This site asks a binder to cover an exposed hydrophobic patch while satisfying charges of both signs. On the target, a bacterial DUF721 domain-containing protein, a helix mixes leucines and methionines with glutamates, and the neighboring loops present arginines and glycine backbone.

Target: MPFFTVKKVMAQVLKEYNLADDVETCRIFSKWKEIVGERIAEHTNPVRVRERILYVEVDDPLWLAQMKYMKEEILLKIEGMVKGGVIRDIRFFLHHA

Starting antibody Fv: VH: QVQLTESGPGLVAPSQSLSITCTVSGFSLTSYAVHWVRQPPGKGLEWLVVISSTGFTLYNSALKSRLSISKDNSKSQVFLKMNSLQTDDTAMYYCARGRTMDYWGQGTTLTVSS VL: DIELTQSPATLSVTPGDSVSLSCRASQSIDDWLHWYQQKSHESPRLLIKYASTLESGIPSRFSGSGSGTDFTLSINSVETEDFGMYFCQQQYNPPYTFGGGTKLEIK

Folding the sequences together gives this model.
Amino acid sequence: MPFFTVKKVMAQVLKEYNLADDVETCRIFSKWKEIVGERIAEHTNPVRVRERILYVEVDDPLWLAQMKYMKEEILLKIEGMVKGGVIRDIRFFLHHA
Amino acid sequence: QVQLTESGPGLVAPSQSLSITCTVSGFSLTSYAVHWVRQPPGKGLEWLVVISSTGFTLYNSALKSRLSISKDNSKSQVFLKMNSLQTDDTAMYYCARGRTMDYWGQGTTLTVSS
Amino acid sequence: DIELTQSPATLSVTPGDSVSLSCRASQSIDDWLHWYQQKSHESPRLLIKYASTLESGIPSRFSGSGSGTDFTLSINSVETEDFGMYFCQQQYNPPYTFGGGTKLEIK
């Protein structure tokens, strides 16, 4: 009785629906707290990647103003902890309720 | 004004260790990363390592087993150590600021020779 | 590792000439390429960042173009102070490698 190889089927489904391009984005999102640290993670949420720009919403205008000083740090950590070439820039914006 | 200044031993025997210091002024090590880059005599530039504003590090994988970087933010100093020196480690060693390496020190020469 | 190949290795020109220096990457690096000048016995100096953005304080006769794998540094009307070495660097993926350099020298 042949056994169904779940790993091969999942890889083919991801390619067929063009989902494989999002794997590195998912790794950035899942590691966000590790990348930015707990305090920053409490005030920020990565929401999407578009054209290699990471969009991050921020819940507080004071944190928003400070995040520009963290951009280079975050890019370096993504390159080291996830992969280079995935994110070229980060855009921070204020969350609207 | 932004300034970086490297200092080191100058001459070192093979198999010993290098320790060089980058002293910075005009900016805070808590706001900018610092890179180390070397240049053998008459040759091109080789990127070695970066230490980020929060202390995160990335090493050139070819040299990672021999390199160590650290910093003291309060003294505005970045420290580079390299073990098991060989004659082909002879080079000018530079530190440079930030992602675009917009400011460089004057460099310090290391000669590895008996 | 991403290799950067600079050509020509040496470029001999007369002041007033216009020149172009090539940097080719072994894979696409988008626009994550920087250009540096190094004069004899000096440290490198940033000229162009992100392929085409002129660094503050650099003369407008310098310009950069390209994306992906092929990049060009152009100097319109070379001046005597421009002679020296020119290096490209990628910061797309570690290790952040440099090209081998192009020597710009007086003819």
């Amino acid at each position: 009785m042949p056994f169904f190889t779940v790993k091969k089927v999942m890889a083919q489904v991801l390619k067929e629906y063009n989902l494989a391009d999002d794997v590195e984005t998912c790794r950035i999102f899942s590691k966000w707290k590790e990348i930015v640290g707990e305090r920053i993670a409490e005030h920020t949420n990565p929401v999407r990647v578009r054209e290699r720009i990471l969009y991050v919403e921020v819940d507080d205008p004071l944190w928003l103003a400070q995040m520009k000083y963290m951009k280079e740090e975050i890019l370096l950590k993504i390159e080291g902890m996830v992969k280079g070439g995935v994110i070229r820039d980060i855009r921070f914006f204020l969350h609207h309720a | 004004q932004v300034q970086l200044t490297e200092s080191g031993p100058g001459l070192v025997a093979p198999s010993q260790s290098l320790s060089i210091t980058c002293t910075v002024s005009g900016f805070s090590l808590t706001s900018y990363a610092v890179h180390w880059v070397r240049q053998p005599p008459g040759k091109g530039l080789e990127w070695l390592v970066v230490i980020s504003s929060t202390g995160f590090t990335l090493y050139n994988s070819a040299l990672k087993s021999r390199l160590s970087i650290s910093k003291d933010n309060s003294k505005s100093q970045v420290f580079l150590k390299m073990n098991s020196l060989q004659t082909d480690d002879t080079a000018m060693y530079y530190c440079a600021r930030g992602r675009t390496m917009d400011y460089w020190g004057q460099g310090t020469t290391l000669t590895v020779s008996s | 590792d991403i290799e950067l190949t600079q050509s020509p290795a040496t470029l001999s020109v007369t002041p007033g000439d216009s020149v172009s220096l090539s940097c080719r990457a072994s894979q696409s690096i988008d626009d994550w390429l920087h250009w540096y000048q190094q004069k004899s016995h000096e440290s490198p100096r940033l000229l162009i960042k992100y392929a085409s953005t002129l660094e503050s304080g650099i003369p407008s006769r310098f310009s950069g173009s390209g994306s992906g794998t092929d990049f060009t540094l152009s100097i319109n009307s070379v001046e005597t102070e421009d002679f020296g070495m020119y290096f490209c660097q990628q910061q797309y993926n570690p290790p952040y490698t440099f090209g081998g350099g192009t020597k710009l020298e007086i003819k």

Numbering runs sequentially along each chain, and binder residues are labeled VH or VL. All structures are modeled, so read every effect on binding as a prediction. Each mutant is made from, and compared with, the best design so far, the template.

Initially, VH CDR-H2 lies along the target helix from E73 to M81, and VH R99 pairs with E79. VL meets the target loops at R52, G84, G85 and R88.

## VH F56Q

VH F56Q is predicted to bind far worse. The CDR-H2 phenylalanine lies across target L76, K77, G80 and M81, where the glycine leaves room for a ring. The mutant has no reliable pose, but glutamine presumably makes a poor cover for this largely nonpolar surface.

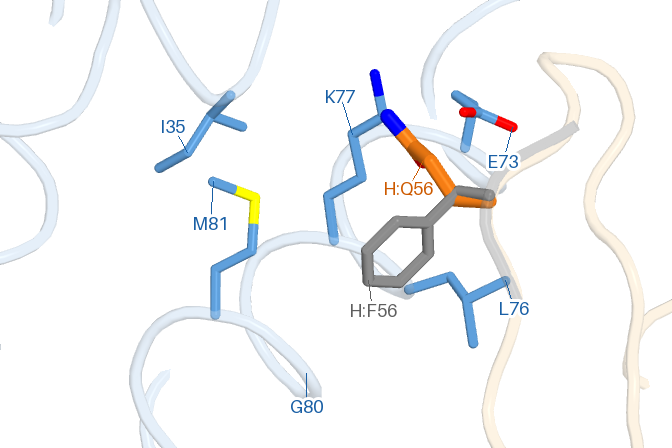
VH F56Q laid onto the template's pose near target L76, K77, G80 and M81, with the old side chain gray, the new one orange and target residues blue. In every panel, a dashed line is a polar contact in that particular model; some don't hold up in repeat predictions, and the text doesn't count them.

## VH V50D/L58I

With VH V50D/L58I, predicted binding is worse. Both original CDR-H2 side chains touch target L76, and VH L58 also reaches G80. The mutant cannot be placed confidently. A carboxylate beside a leucine could be costly, though this pair does not separate the two effects.

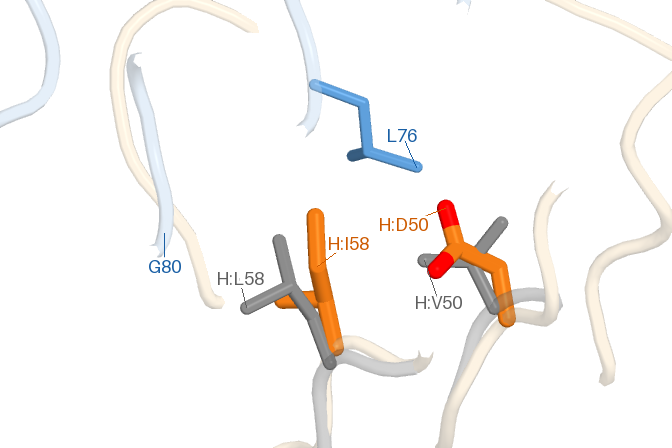
VH V50D/L58I laid onto the template's pose near target L76 and G80.

## VL Q91H

VL Q91H is predicted to bind better and becomes the template. Glutamine and histidine at this CDR-L3 position both only graze target E79, so the contacts leave the gain unexplained.

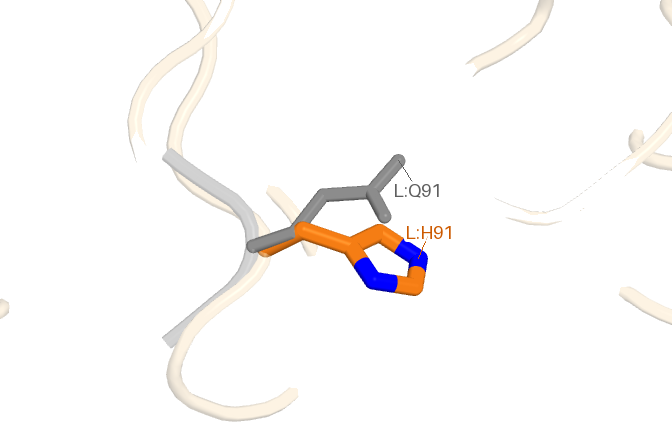
VL Q91H, with no target residue close enough to be drawn.

## VL N93L

The models have VL N93L binding far worse. In CDR-L3, asparagine rests against target G84 and hydrogen-bonds to its backbone. Leucine keeps the packing but loses the bond, and a nonpolar side chain may sit poorly against exposed polar backbone.

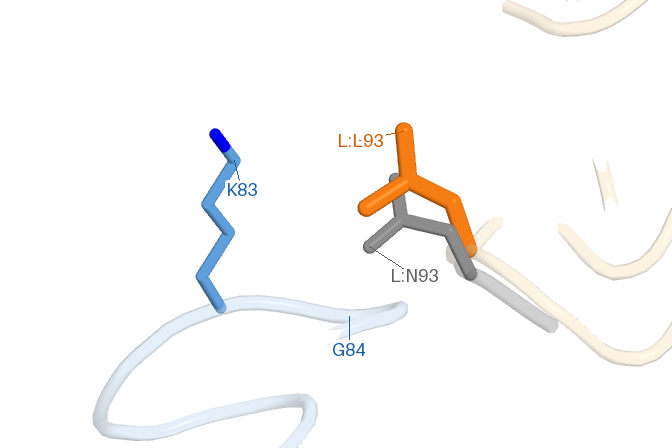
VL N93L beside target K83 and G84.

## VH T54N/F56D

VH T54N/F56D is predicted to bind much worse, and no dependable pose emerges. The pair replaces a threonine that packs against and hydrogen-bonds to target E73, along with the ring covering L76 through M81. Given VH F56Q, I suspect the missing ring, but the asparagine is not tested alone.

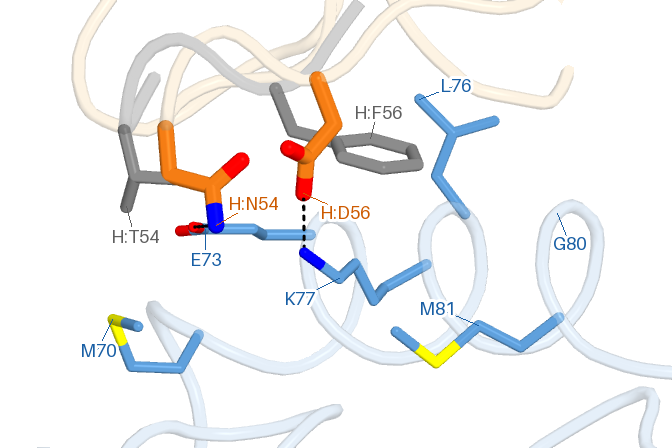
VH T54N/F56D near target M70, E73, L76, K77, G80 and M81.

## VH Y32R/T54Q

For VH Y32R/T54Q the prediction is better binding, and both replacements enter the template. The CDR-H1 tyrosine has no steady contact, whereas arginine forms a salt bridge with target E72, which also gains a hydrogen bond from the VH A33 backbone.

VH Q54 trades threonine's side-chain bond to target E73 for a backbone one and extends its packing to M70. Meanwhile, VH V50 and L58 lose contact with target L76. The new charge pair is an attractive explanation, but either replacement could contribute.

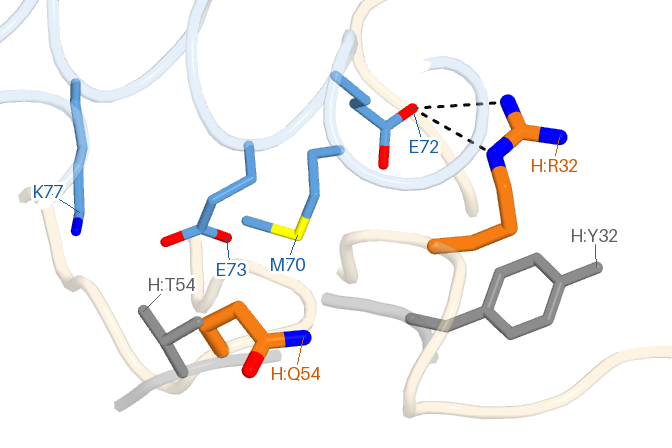
VH Y32R/T54Q with target M70, E72, E73 and K77.

## VL Y92R/Y96I

VL Y92R/Y96I is expected to bind far worse. In CDR-L3, VL Y92 packs against target G85 and shares a backbone-to-backbone hydrogen bond with it, while VL Y96 bonds to E79. The mutant's pose is uncertain. Isoleucine cannot make that second bond, and arginine brings positive charge toward a basic loop, so either may be responsible.

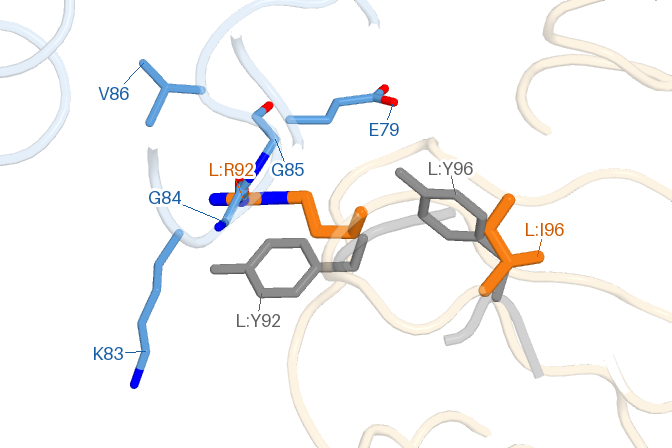
VL Y92R/Y96I near target E79, K83, G84, G85 and V86.

## VH R99E

Predicted binding is far worse for VH R99E, which yields no trustworthy pose. By now this CDR-H3 arginine ties helix to loop. It packs against target E72 and L75, pairs with E79, bonds to E72 through its own backbone, and bonds to the backbone of I87 and R88. Glutamate would put negative charge among groups that need hydrogen-bond donors.

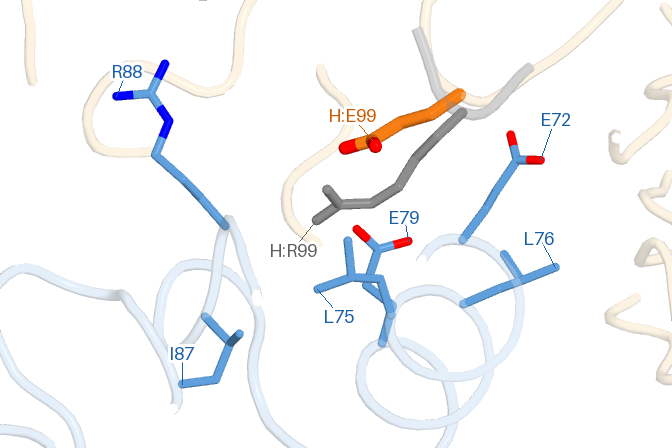
VH R99E among target E72, L75, L76, E79, I87 and R88.

## VL S52D

VL S52D leaves predicted binding about the same, so the template stands. Neither serine nor aspartate at this CDR-L2 position makes steady contact with the target, and the added charge apparently finds no partner.

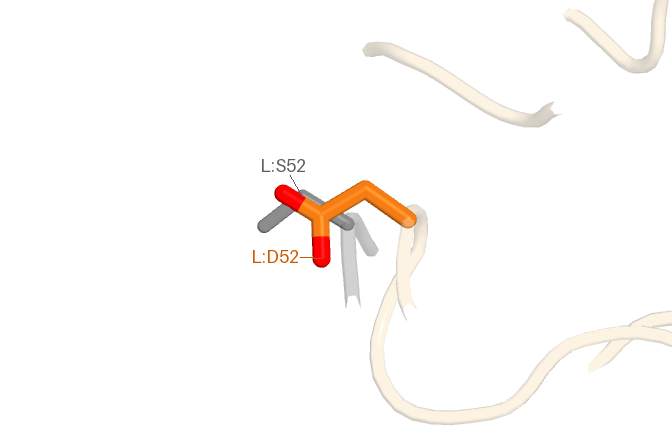
VL S52D, with no target residue near enough to be shown.

## VH L58I

On its own, VH L58I is predicted to bind better, and it is carried forward. Both isomers pack against target G80, and the new contact is elsewhere, between VL W32 and target R52. Branching closer to the backbone may subtly reseat the Fv. The result also points to VH V50D as the liability in the earlier pair, although the template has since changed.

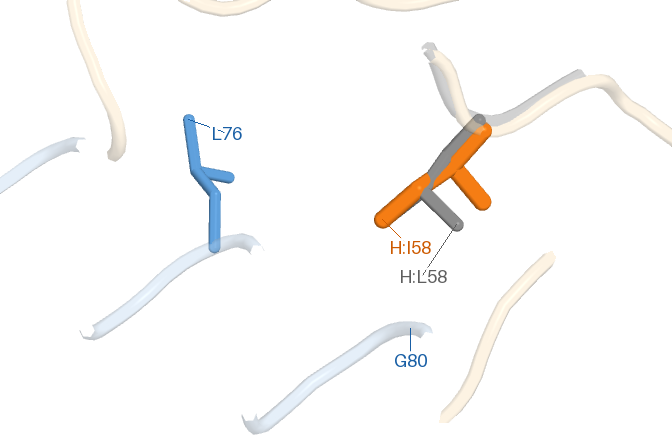
VH L58I beside target L76 and G80.

## VL Y92W

VL Y92W is predicted to bind worse. Tryptophan keeps the packing and backbone bond at target G85 and also reaches R52. However, VL H91 loses a hydrogen bond to target E79 that it makes in the current template. The larger ring may shift CDR-L3 in this setting.

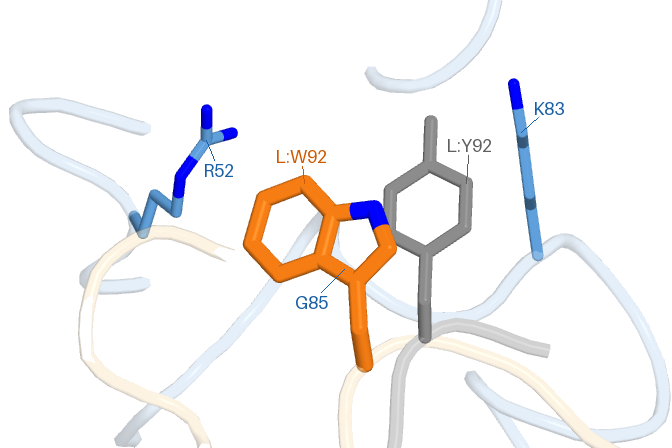
VL Y92W with target R52, K83 and G85.

## VL W32S/Y92W

The computed binding of VL W32S/Y92W is essentially unchanged, and the pair is not kept. In CDR-L1, VL W32 covers target R52, G85, I87 and R88 and bonds to the G85 backbone; serine only brushes R52. VL W92 again contacts R52 and G85.

VH R99 loses its bonds to the target I87 and R88 backbone and VL Y50 leaves R88, while VH Q54 gains a bond to K77. Perhaps removing one tryptophan makes room for the other.

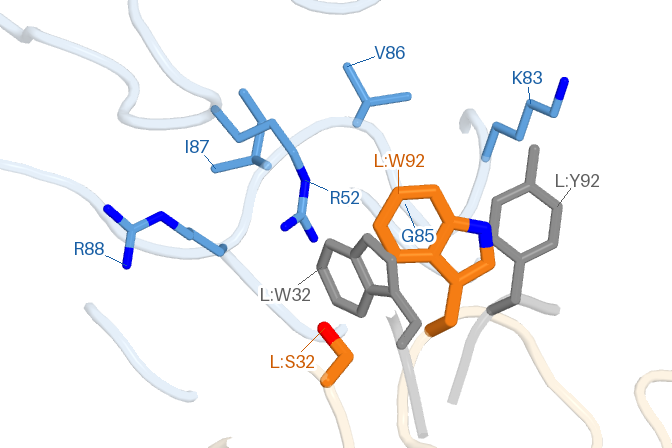
VL W32S/Y92W near target R52, G85, I87 and R88.

## VL N93E

VL N93E is predicted to bind about as well as the template, which stays. The asparagine now only skims target G84, and glutamate makes no steady contact. The earlier leucine penalty may therefore reflect a dislike of nonpolar groups here, or a hydrogen bond that mattered only in that template.

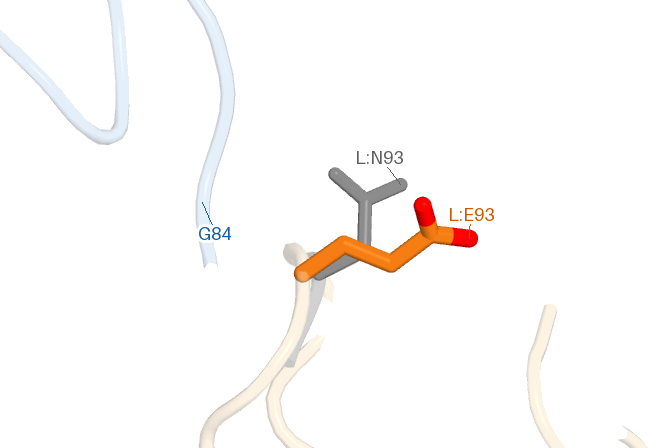
VL N93E near target G84.

## VH R99E again

On the updated template, VH R99E is again predicted to bind far worse, with no convincing pose. Arginine still links target E72, L75 and E79 to the I87 and R88 backbone, and the intervening VH L58I evidently does not offset the charge reversal.

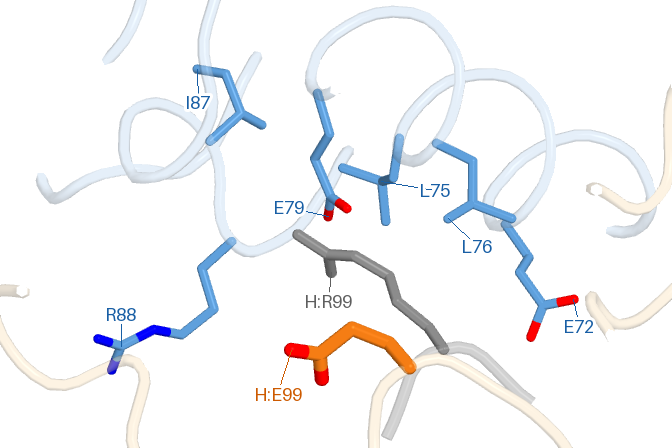
VH R99E laid onto the template's pose near target E72, L75, E79, I87 and R88.

## VH F56H

Binding is predicted to be far worse with VH F56H. Histidine retains target L76 and K77 but loses G80 and M81, and a new contact between VH S52 and L76 does not compensate. Aromaticity alone seems insufficient: like glutamine and aspartate, histidine lacks phenylalanine's broad nonpolar face.

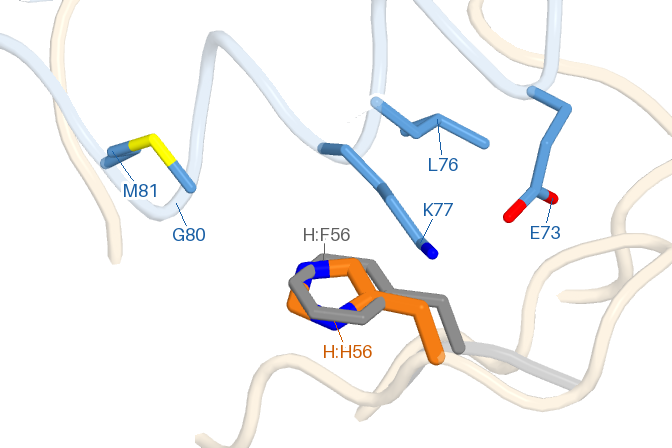
VH F56H against target L76, K77, G80 and M81.

## VL W32E

VL W32E makes little difference to predicted binding and is not adopted. Tryptophan's broad loop contacts give way to a salt bridge with target R52. As with VL W32S/Y92W, VH R99 loses its bonds to the loop backbone, VL Y50 leaves target R88, and VH Q54 bonds to K77. VH V50 and I58 also pick up target L76, so gains on the helix may balance losses on the loop.

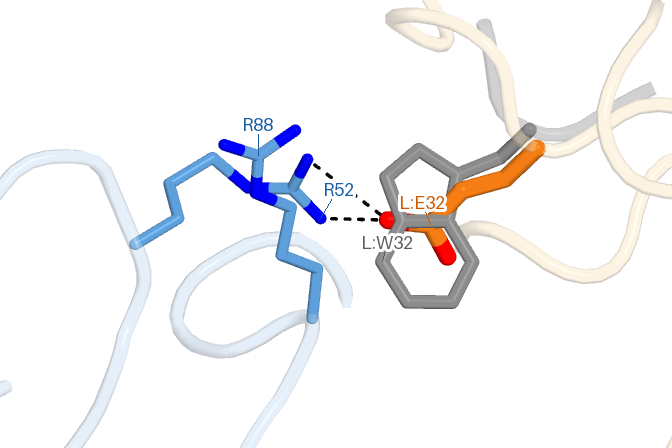
VL W32E near target R52 and R88, with the old binder laid onto the new pose.

## VH S52R

VH S52R is predicted to bind far worse. The small CDR-H2 serine hydrogen-bonds to target E73. Arginine could in principle pair with that glutamate, but the mutant finds no reliable pose, probably because there is too little room against the helix.

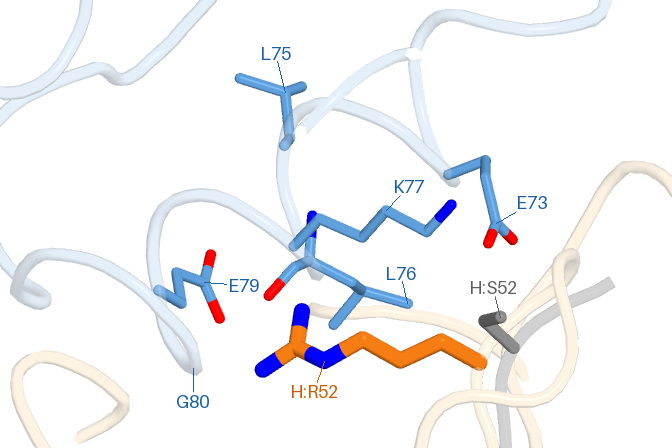
VH S52R laid onto the template's pose near target E73, L76, K77 and G80.

## What the target wants

The best design carries VH Y32R/T54Q/L58I and VL Q91H. It is predicted to bind far better than the starting Fv, with moderate confidence in the modeled interface.

Final sequence: VH: QVQLTESGPGLVAPSQSLSITCTVSGFSLTSRAVHWVRQPPGKGLEWLVVISSQGFTIYNSALKSRLSISKDNSKSQVFLKMNSLQTDDTAMYYCARGRTMDYWGQGTTLTVSS VL: DIELTQSPATLSVTPGDSVSLSCRASQSIDDWLHWYQQKSHESPRLLIKYASTLESGIPSRFSGSGSGTDFTLSINSVETEDFGMYFCQQHYNPPYTFGGGTKLEIK

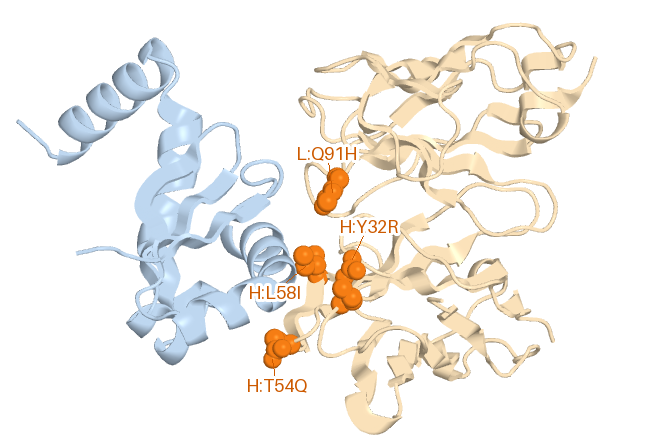
The final complex, with the target pale blue, the binder pale orange and side chains that differ from the start as orange spheres.

The predictions favor positive charge and hydrogen-bond donors along the helix's glutamates. VH R99 and VL H91 and Y96 serve target E79, while VH S52 and S53 serve E73. VH R32, facing E72, and Q54, facing E73, are supported as a pair. The patch from target L76 to M81 calls for a nonpolar ring at VH 56, with isoleucine at VH 58.

On the loop side, the models retain VL D30 and D31 against target R52 and R88, though neither is varied, and favor VL Y92 against G85. VL 32 tolerates glutamate despite its tryptophan's many contacts, and VL 93 seems to prefer a polar residue.

The predictions argue against acid at VH 99 and probably VH 50, polar residues at VH 56, arginine's bulk at VH 52, leucine at VL 93, replacing both CDR-L3 tyrosines at VL 92 and 96, and tryptophans at VL 32 and 92 together.